# Side-chain changes in a nanobody designed against a STAS domain-containing protein

The site on this STAS domain-containing protein from Betaproteobacteria posed a mixed chemical problem. Its largely helical surface placed leucines, prolines and tryptophans beside polar and positively charged side chains, so a binder had to contend with both oily and water-loving groups. The binder was a nanobody (VHH).

Target sequence: MYARALFDIIHTSGDQVLQLVLPLQGGADELFASRNTLAVVEDHLLTVAHTLAHLPPVVLLRLPQVDWSGWSALHQALRWKTEPRRDVVWYGVCSLLPATLVLLDKLRVAEPEWFEIQY

Starting nanobody sequence: EVQLVESGGGLVQPGGSLTLSCAASGSNISDYVMAWYRQAPGKKRELVAGIDSDGTTAYMDSVKGRFTISRDNAKNSVYLQMNSLRAEDTAVYYCAALRIDVFAKFYWGQGTLVTVSS

Predicted starting complex, target first:
């Protein structure tokens, strides 16, 4: 039950990032010129990062291939807002987040018991 | 930075038993989640058993009732007792440590080979 709710939050916010970025034909230049879109994307990325940090240890043990250092770097860049963060945010959108969602989907398929309502 | 060294692997007959040991150095493991993974030839590395700092354990289904993970924080060590061994348990077994700060960080041992052969 608890782990399912966290996975749902990650997928909902993660999918929002992908849907917001997909139509941007100008890629990174367009995203970083679009102040309102960027703010929404960064808010979703923070929601994903925060939720990943709260996964129970037994779930984390099944996710050793997630780029945890990448999430730590992205979280710090978004939290501090004091350095150029364009490269790390773009990495988050194009590589880090999609790869993480694939790994979570694989876990959901391989071990569906984590997604049951009753524990 | 924690460093992990496994020992206790070897050749054993089906139905036999082995105890794997994992000695940690460089950091105290009391705050780490500790685990054993295994990798058979041509297969992905998979979680075998994990033990949290509070002693909560988790096992893969195929080893439940046969394998027992334990930790001895005073000796900075983790163990895997493997009973009723089967041919499909043949693999390189890896000790892992998971640091829980804001985000996960994994540290890996070099592995110890377990061969179960009739």
């Amino acid at each position: 039950m608890y782990a399912r709710a966290l996975f749902d939050i990650i997928h909902t916010s993660g999918d929002q990032v992908l849907q917001l970025v997909l139509p941007l034909q100008g890629g990174a230049d367009e995203l970083f010129a679009s102040r309102n879109t960027l703010a929404v994307v960064e808010d979703h990325l923070l929601t994903v990062a925060h939720t990943l940090a709260h996964l129970p240890p037994v779930v984390l043990l099944r996710l050793p291939q997630v780029d945890w250092s990448g999430w730590s770097a992205l979280h710090q860049a978004l939290r501090w807002k004091t350095e150029p963060r364009r490269d790390v945010v773009w990495y988050g959108v194009c590589s880090l987040l999609p790869a993480t969602l694939v790994l979570l989907d694989k876990l959901r398929v391989a071990e569906p018991e984590w997604f049951e309502i009753q524990y | 930075e924690v460093q992990l060294v496994e020992s206790g692997g070897g050749l054993v007959q089906p139905g036999g038993s082995l105890t794997l040991s994992c000695a940690a150095s460089g950091s105290n493991i009391s705050d780490y989640v500790m685990a054993w993974y295994r990798q058979a030839p041509g297969k992905k590395r998979e979680l075998v058993a994990g033990i949290d700092s509070d002693g909560t354990t988790a096992y893969m289904d195929s080893v439940k009732g046969r394998f027992t993970i334990s930790r001895d924080n005073a000796k900075n060590s983790v163990y895997l007792q493997m009973n009723s061994l089967r041919a499909e348990d043949t693999a390189v077994y890896y000790c892992a440590a998971l640091r829980i700060d804001v985000f996960a960080k994994f540290y890996w041992g070099q592995g110890t080979l377990v061969t179960v052969s009739s």

All structures and binding effects described here were computed predictions, not experimental observations. Residues are numbered sequentially along each chain, rather than by an antibody scheme.

In the starting model, the binder's third complementarity-determining loop (CDR3) met the target through Leu98, Ile100, Phe103, Ala104 and Phe106. Val33 in CDR1 and the framework residues Tyr37, Leu47 and Trp108 extended the contact surface. Each variant carried one change and was compared with the parent sequence, meaning the best design up to that point.

## Phe103 to Tyr

Binder Phe103 in CDR3, which lay against target Ala49, Ala53, Trp68, Trp71, Ser72 and His75, was changed to tyrosine. Predicted affinity decreased, and the change was dropped. The tyrosine retained only target Ala53 and Ser72, suggesting that the added hydroxyl kept the ring from settling into this largely nonpolar pocket.

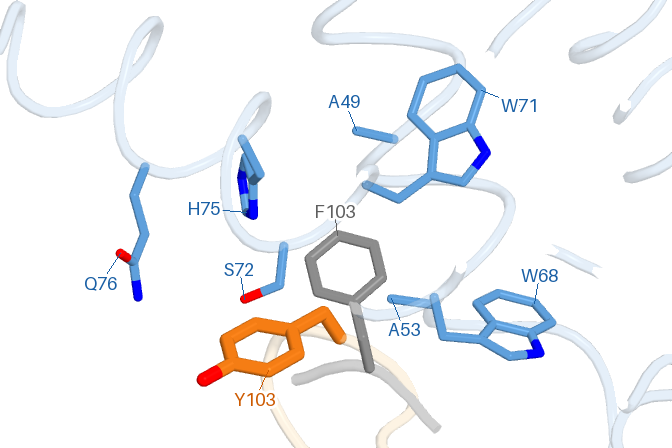
Phe103 to Tyr, with the old side chain gray, the new one orange, and target Ala49, Ala53, Trp68, Trp71, Ser72 and His75 blue. Dashes in these pictures mark polar contacts in a single prediction; the text goes by what most predictions agree on, which may be fewer bonds.

## Tyr32 to Met

Methionine replaced binder Tyr32, a CDR1 residue with no persistent target contact. The modelled interaction got stronger, and this variant became the parent sequence. Met32 made no lasting contact either, so the interface contacts did not explain the gain.

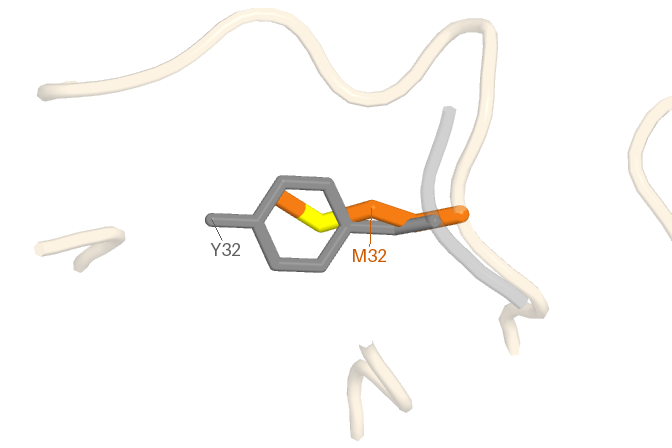
Tyr32 to Met, with no target residue near enough to be drawn.

## Phe103 to Ser

Binder Phe103 was changed to serine, removing the ring from the pocket lined by target Trp68, Trp71 and His75. Predicted binding was weaker, and phenylalanine stayed. Serine formed a hydrogen bond to target Ser72 but reached none of the ring's other partners. Binder Tyr37 gained contact with target Pro64, while binder Leu98 and Ala104 lost target Leu61 and Leu60, respectively. A hydrogen bond apparently could not replace the broad fit of the ring.

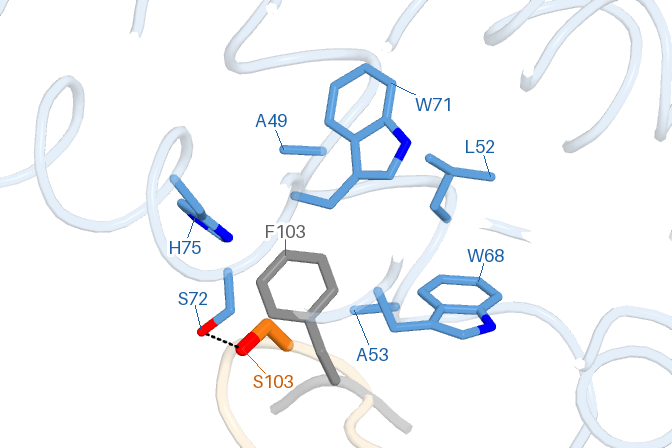
Phe103 to Ser among target Ala49, Ala53, Trp68, Trp71, Ser72 and His75.

## Leu98 to Tyr

Binder Leu98 in CDR3 rested on target Leu60 and Leu61 and was changed to tyrosine. Predicted affinity decreased sharply, so leucine was retained. No reliable bound arrangement emerged for the variant. The long, rigid, polar-tipped side chain probably fitted poorly against the target leucines.

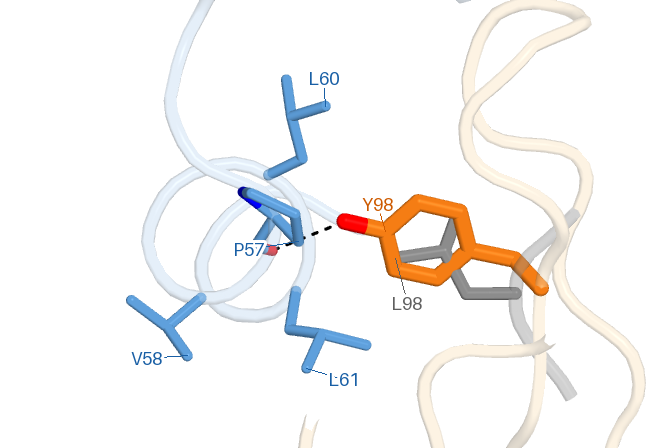
Leu98 to Tyr beside target Pro57, Val58, Leu60 and Leu61.

## Ala58 to Ile

Isoleucine replaced binder Ala58 in CDR2, which only grazed target Val58. The change was expected to reduce affinity and was not kept. Ile58 sat against target Val58 and binder Met60 reached target Arg62, but binder Phe103 lost target Trp68. The extra nonpolar bulk may have shifted the binder at the expense of packing elsewhere.

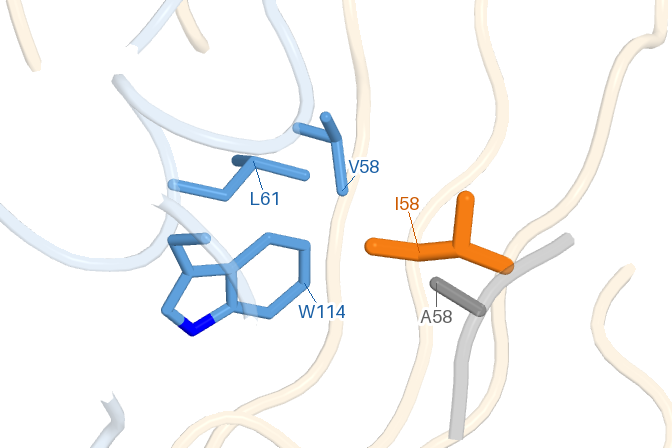
Ala58 to Ile near target Val58, Leu61 and Trp114.

## Ala104 to Lys

Binder Ala104 in CDR3, whose methyl group touched target Leu60 and Trp68, was changed to lysine. The modelled interaction got much weaker, and the parent sequence stood. The variant could not be placed on the target with confidence. A long, charged side chain was probably hard to accommodate in this confined, nonpolar space.

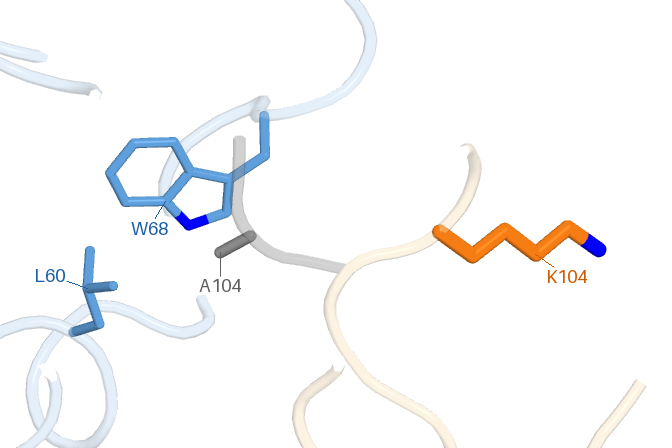
Ala104 to Lys, laid onto the earlier design's pose, with target Leu60 and Trp68.

## Gly50 to Arg

Arginine was introduced at binder Gly50 in CDR2, which had made marginal contact with target Leu61. Predicted binding was weaker, so glycine remained. Arg50 lay against target Leu61, while binder Leu47 lost its contact with that residue. The arginine seemed to have displaced a better-matched hydrophobic partner.

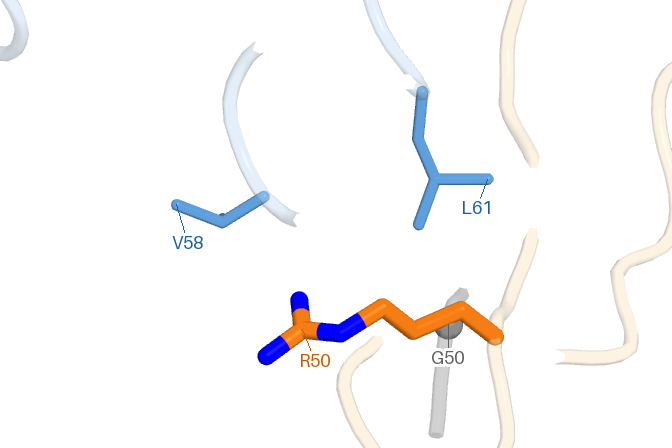
Gly50 to Arg beside target Val58 and Leu61.

## Phe106 to Ile

Binder Phe106 in CDR3 spanned target Leu61, Pro64 and Trp68 before it was changed to isoleucine. A large decrease in predicted affinity followed, and the change was discarded. The bound position was uncertain. Because isoleucine is also hydrophobic, the loss suggested a need for the reach and flat face of an aromatic ring.

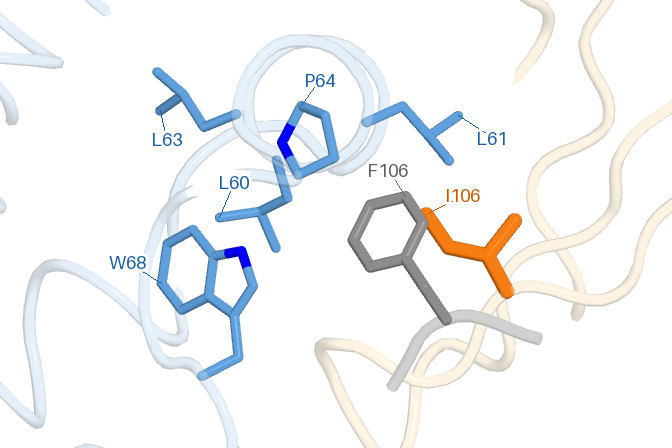
Phe106 to Ile with target Leu60, Leu61, Leu63, Pro64 and Trp68.

## Ala104 to Ile

Binder Ala104, next to target Leu60 and Trp68, was enlarged to isoleucine. Predicted affinity was essentially unchanged, and the parent sequence kept alanine. Ile104 held both contacts and added target Ala53, and binder Val33 gained target Pro57. However, binder Ile100 lost target Pro57 and Leu60, and binder Phe103 lost target Trp68. The gains and losses plausibly cancelled.

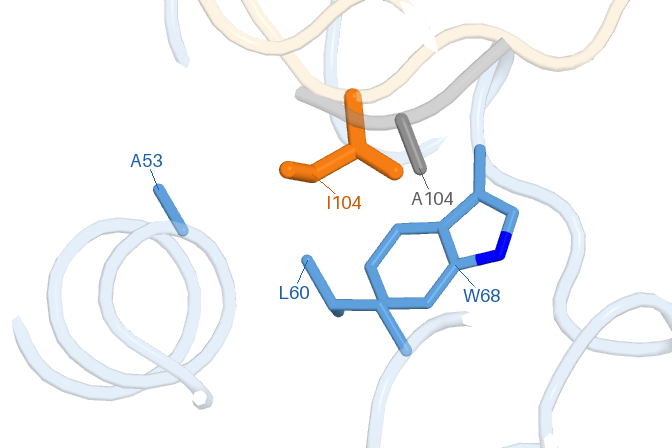
Ala104 to Ile among target Ala53, Leu60 and Trp68.

## Ala104 to Phe

Phenylalanine replaced binder Ala104 at its contact with target Leu60 and Trp68. This change was expected to reduce affinity greatly and was rejected. The ring touched both residues as well as target Leu52 and Ala53, while binder Phe103 lost target Trp68. Isoleucine had caused that same loss without a net penalty, so crowding by the larger, rigid ring was the likelier explanation.

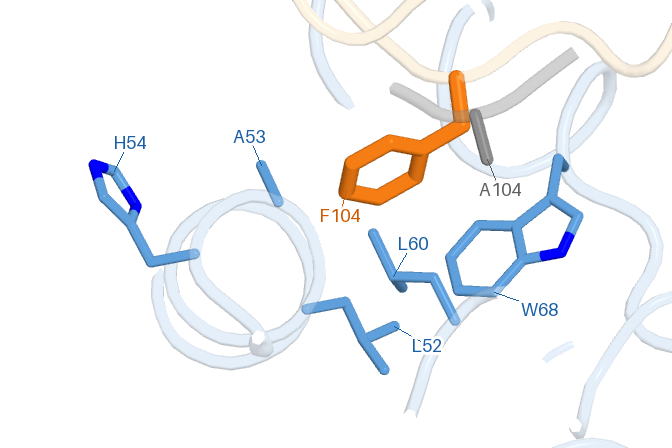
Ala104 to Phe with target Leu52, Ala53, His54, Leu60 and Trp68.

## Ala58 to Asp

Binder Ala58, at the edge of contact with target Val58, was changed to aspartate. Predicted affinity increased, and Asp58 joined Met32 in the parent sequence. The aspartate rested on target Val58 and formed a salt bridge with target Arg62. Since isoleucine had also reached that valine without benefit, the pairing of opposite charges was the likely source of the gain.

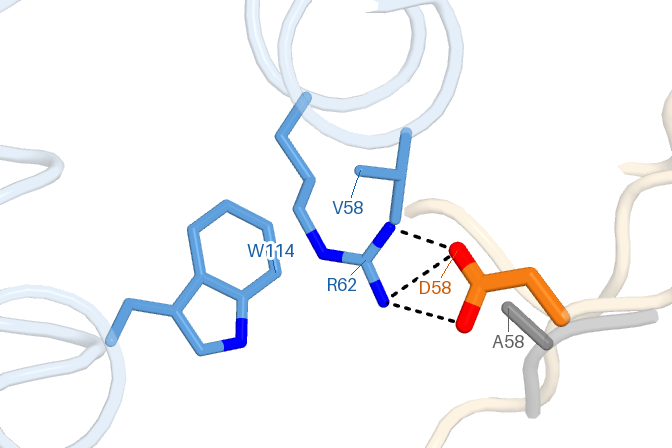
Ala58 to Asp near target Val58, Arg62 and Trp114.

## Asp58 to His

Histidine replaced binder Asp58, the partner of target Val58 and Arg62. The modelled interaction got weaker, and aspartate was kept. His58 still touched the valine, but the salt bridge was gone. A mostly neutral ring presumably could not match the attraction of a carboxylate for arginine.

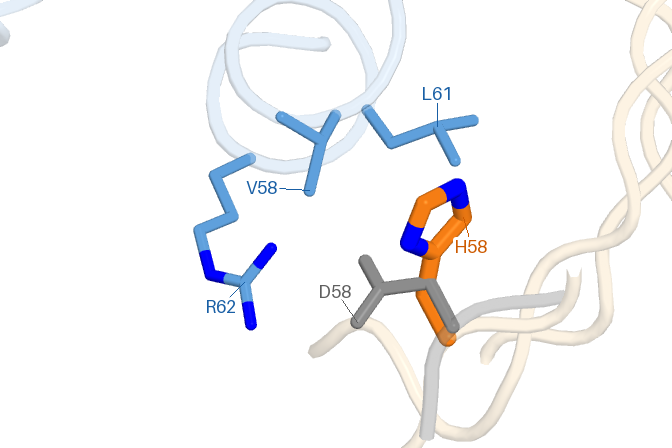
Asp58 to His beside target Val58, Leu61 and Arg62.

## Ile100 to Trp

Binder Ile100 in CDR3, which touched target Leu60 in the model of the parent sequence, was changed to tryptophan. Predicted binding was far weaker, so isoleucine stayed. Trp100 met target Pro57 instead of Leu60, and binder Tyr37 gained target Pro64. The bulky indole may have suited the loop poorly, although these modest contact shifts did not explain the size of the loss.

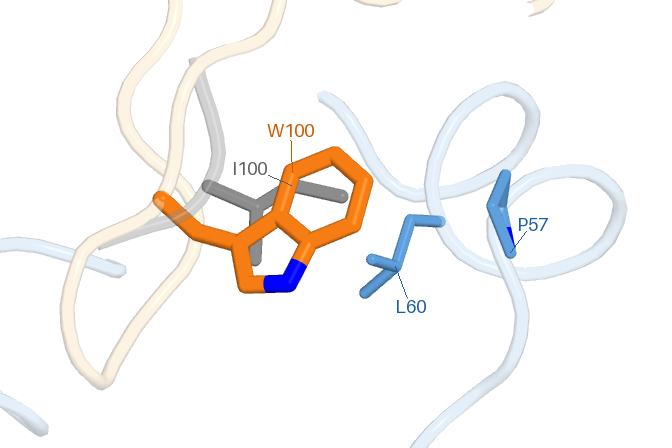
Ile100 to Trp with target Pro57 and Leu60.

## Leu98 to Glu

Glutamate took the place of binder Leu98, which had lain against target Leu60 and Leu61. Predicted affinity decreased steeply, and the variant was set aside. Its modelled complex was too uncertain for contacts to be assigned. Burying a carboxylate against leucines would probably strip away its water without offering a polar partner.

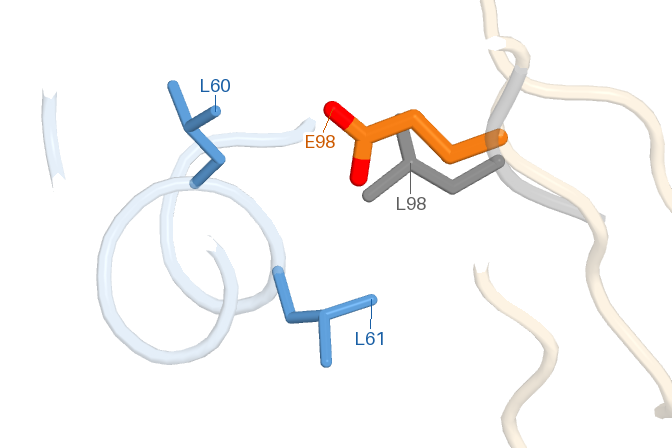
Leu98 to Glu beside target Leu60 and Leu61.

## Phe106 to Asp

Binder Phe106, in contact with target Pro64 and Trp68, was changed to aspartate. The modelled interaction got far weaker, leaving the parent sequence as it was. No dependable binding geometry was found. As with isoleucine, removal of the ring was a likely cause, here compounded by a charge facing a nonpolar surface.

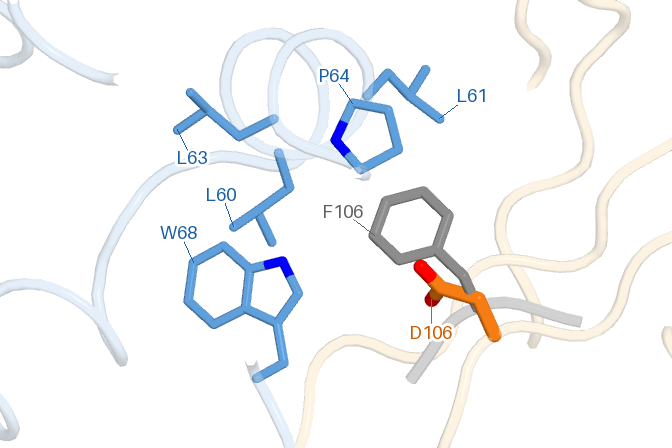
Phe106 to Asp, laid onto the earlier design's pose, with target Leu60, Leu61, Pro64 and Trp68.

## Phe106 to Tyr

Changing binder Phe106 to tyrosine added a hydroxyl to the ring that touched target Pro64 and Trp68. Predicted binding stayed about the same, and phenylalanine was retained. Tyr106 preserved both contacts and formed hydrogen bonds to target Trp68 and the backbone of target Leu60. Binder Val33 gained target Pro57, whereas binder Leu98 lost target Leu61. The ring appeared to be what mattered, and the new hydrogen bonds may only have repaid the cost of taking the hydroxyl out of water.

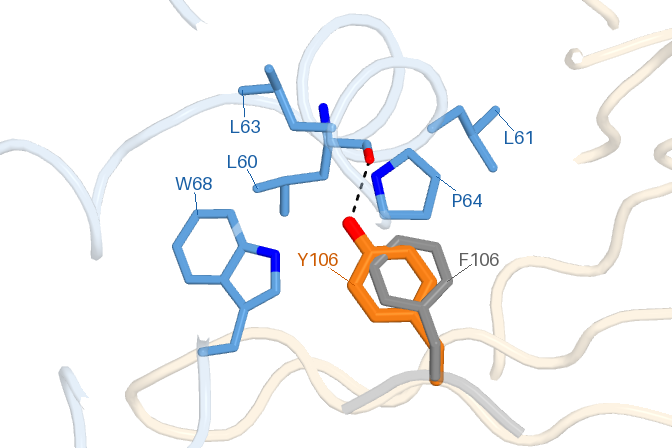
Phe106 to Tyr among target Leu60, Leu61, Leu63, Pro64 and Trp68.

## Asp58 to Asn

Binder Asp58, which touched target Val58 and paired with target Arg62, was changed to its neutral counterpart, asparagine. Predicted affinity decreased, and the change was not carried forward. Asn58 kept the valine contact but exchanged the salt bridge for a hydrogen bond to the arginine. Binder Val33 and Ala35 gained target Pro57 and Leu61, respectively, and binder Phe103 lost target Trp68. With side-chain size nearly constant, the result again pointed to the negative charge.

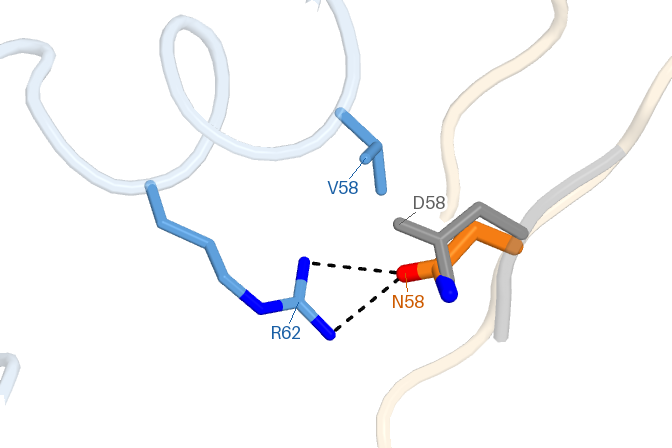
Asp58 to Asn with target Val58 and Arg62.

## Ala104 to Pro

Proline replaced binder Ala104 against target Leu60 and Trp68. The change was expected to enhance affinity and entered the parent sequence. Pro104 kept both contacts and added target Ala53. Binder Tyr37 gained target Pro64 and binder Phe106 gained target Leu61, although binder Ile100 lost target Leu60. Unlike isoleucine and phenylalanine, proline reached target Ala53 without separating binder Phe103 from target Trp68. Its compact ring probably filled the available space, and may also have steadied the loop by restricting its backbone.

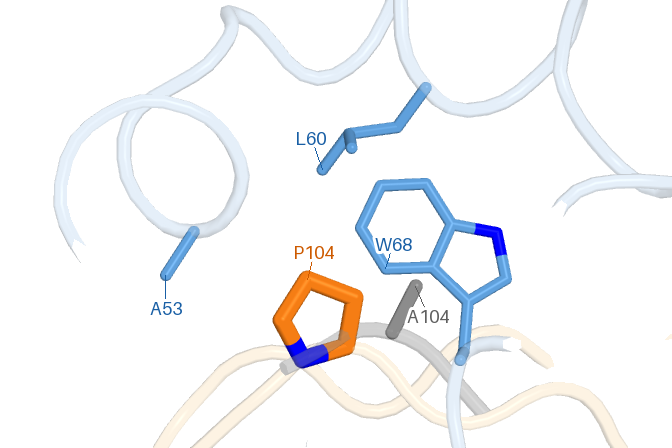
Ala104 to Pro among target Ala53, Leu60 and Trp68.

## Tyr32 to Met, Ala58 to Asp and Ala104 to Pro together

The best design overall combined these three changes. Its predicted binding was far stronger than that of the starting nanobody, and its interface was modelled with confidence.

Final nanobody sequence: EVQLVESGGGLVQPGGSLTLSCAASGSNISDMVMAWYRQAPGKKRELVAGIDSDGTTDYMDSVKGRFTISRDNAKNSVYLQMNSLRAEDTAVYYCAALRIDVFPKFYWGQGTLVTVSS

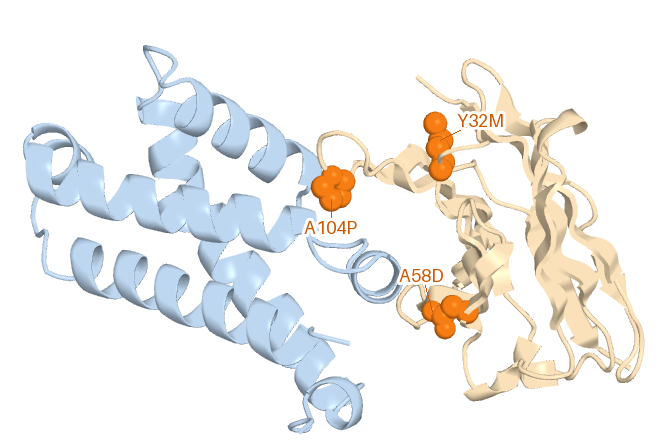
The whole final complex, with the target pale blue, the binder pale orange, and the side chains that differ from the start as orange spheres.

The predictions favored a closely fitted nonpolar CDR3 over target Leu60, Leu61, Pro64 and Trp68. On the binder, this meant leucine at 98, phenylalanine at 103, an aromatic ring at 106 (phenylalanine or tyrosine) and a compact residue at 104, preferably proline. Binder Val33, Leu47, Trp108 and Tyr37, the last hydrogen-bonded to the backbone of target Leu61, completed the surface but were not varied. Beside this patch, the predictions favored a negatively charged aspartate at binder position 58, opposite target Arg62. They also preferred methionine to tyrosine at binder position 32, for no reason evident in the contacts.

The models disfavored charge at binder positions 98, 104 and 106, bulky aromatics at 98, 100 and 104, hydroxyl-bearing replacements at 103, and arginine at 50. Added contacts alone were a poor guide. Predicted affinity was best served by side chains that matched the local size and charge while leaving the neighboring aromatic packing intact.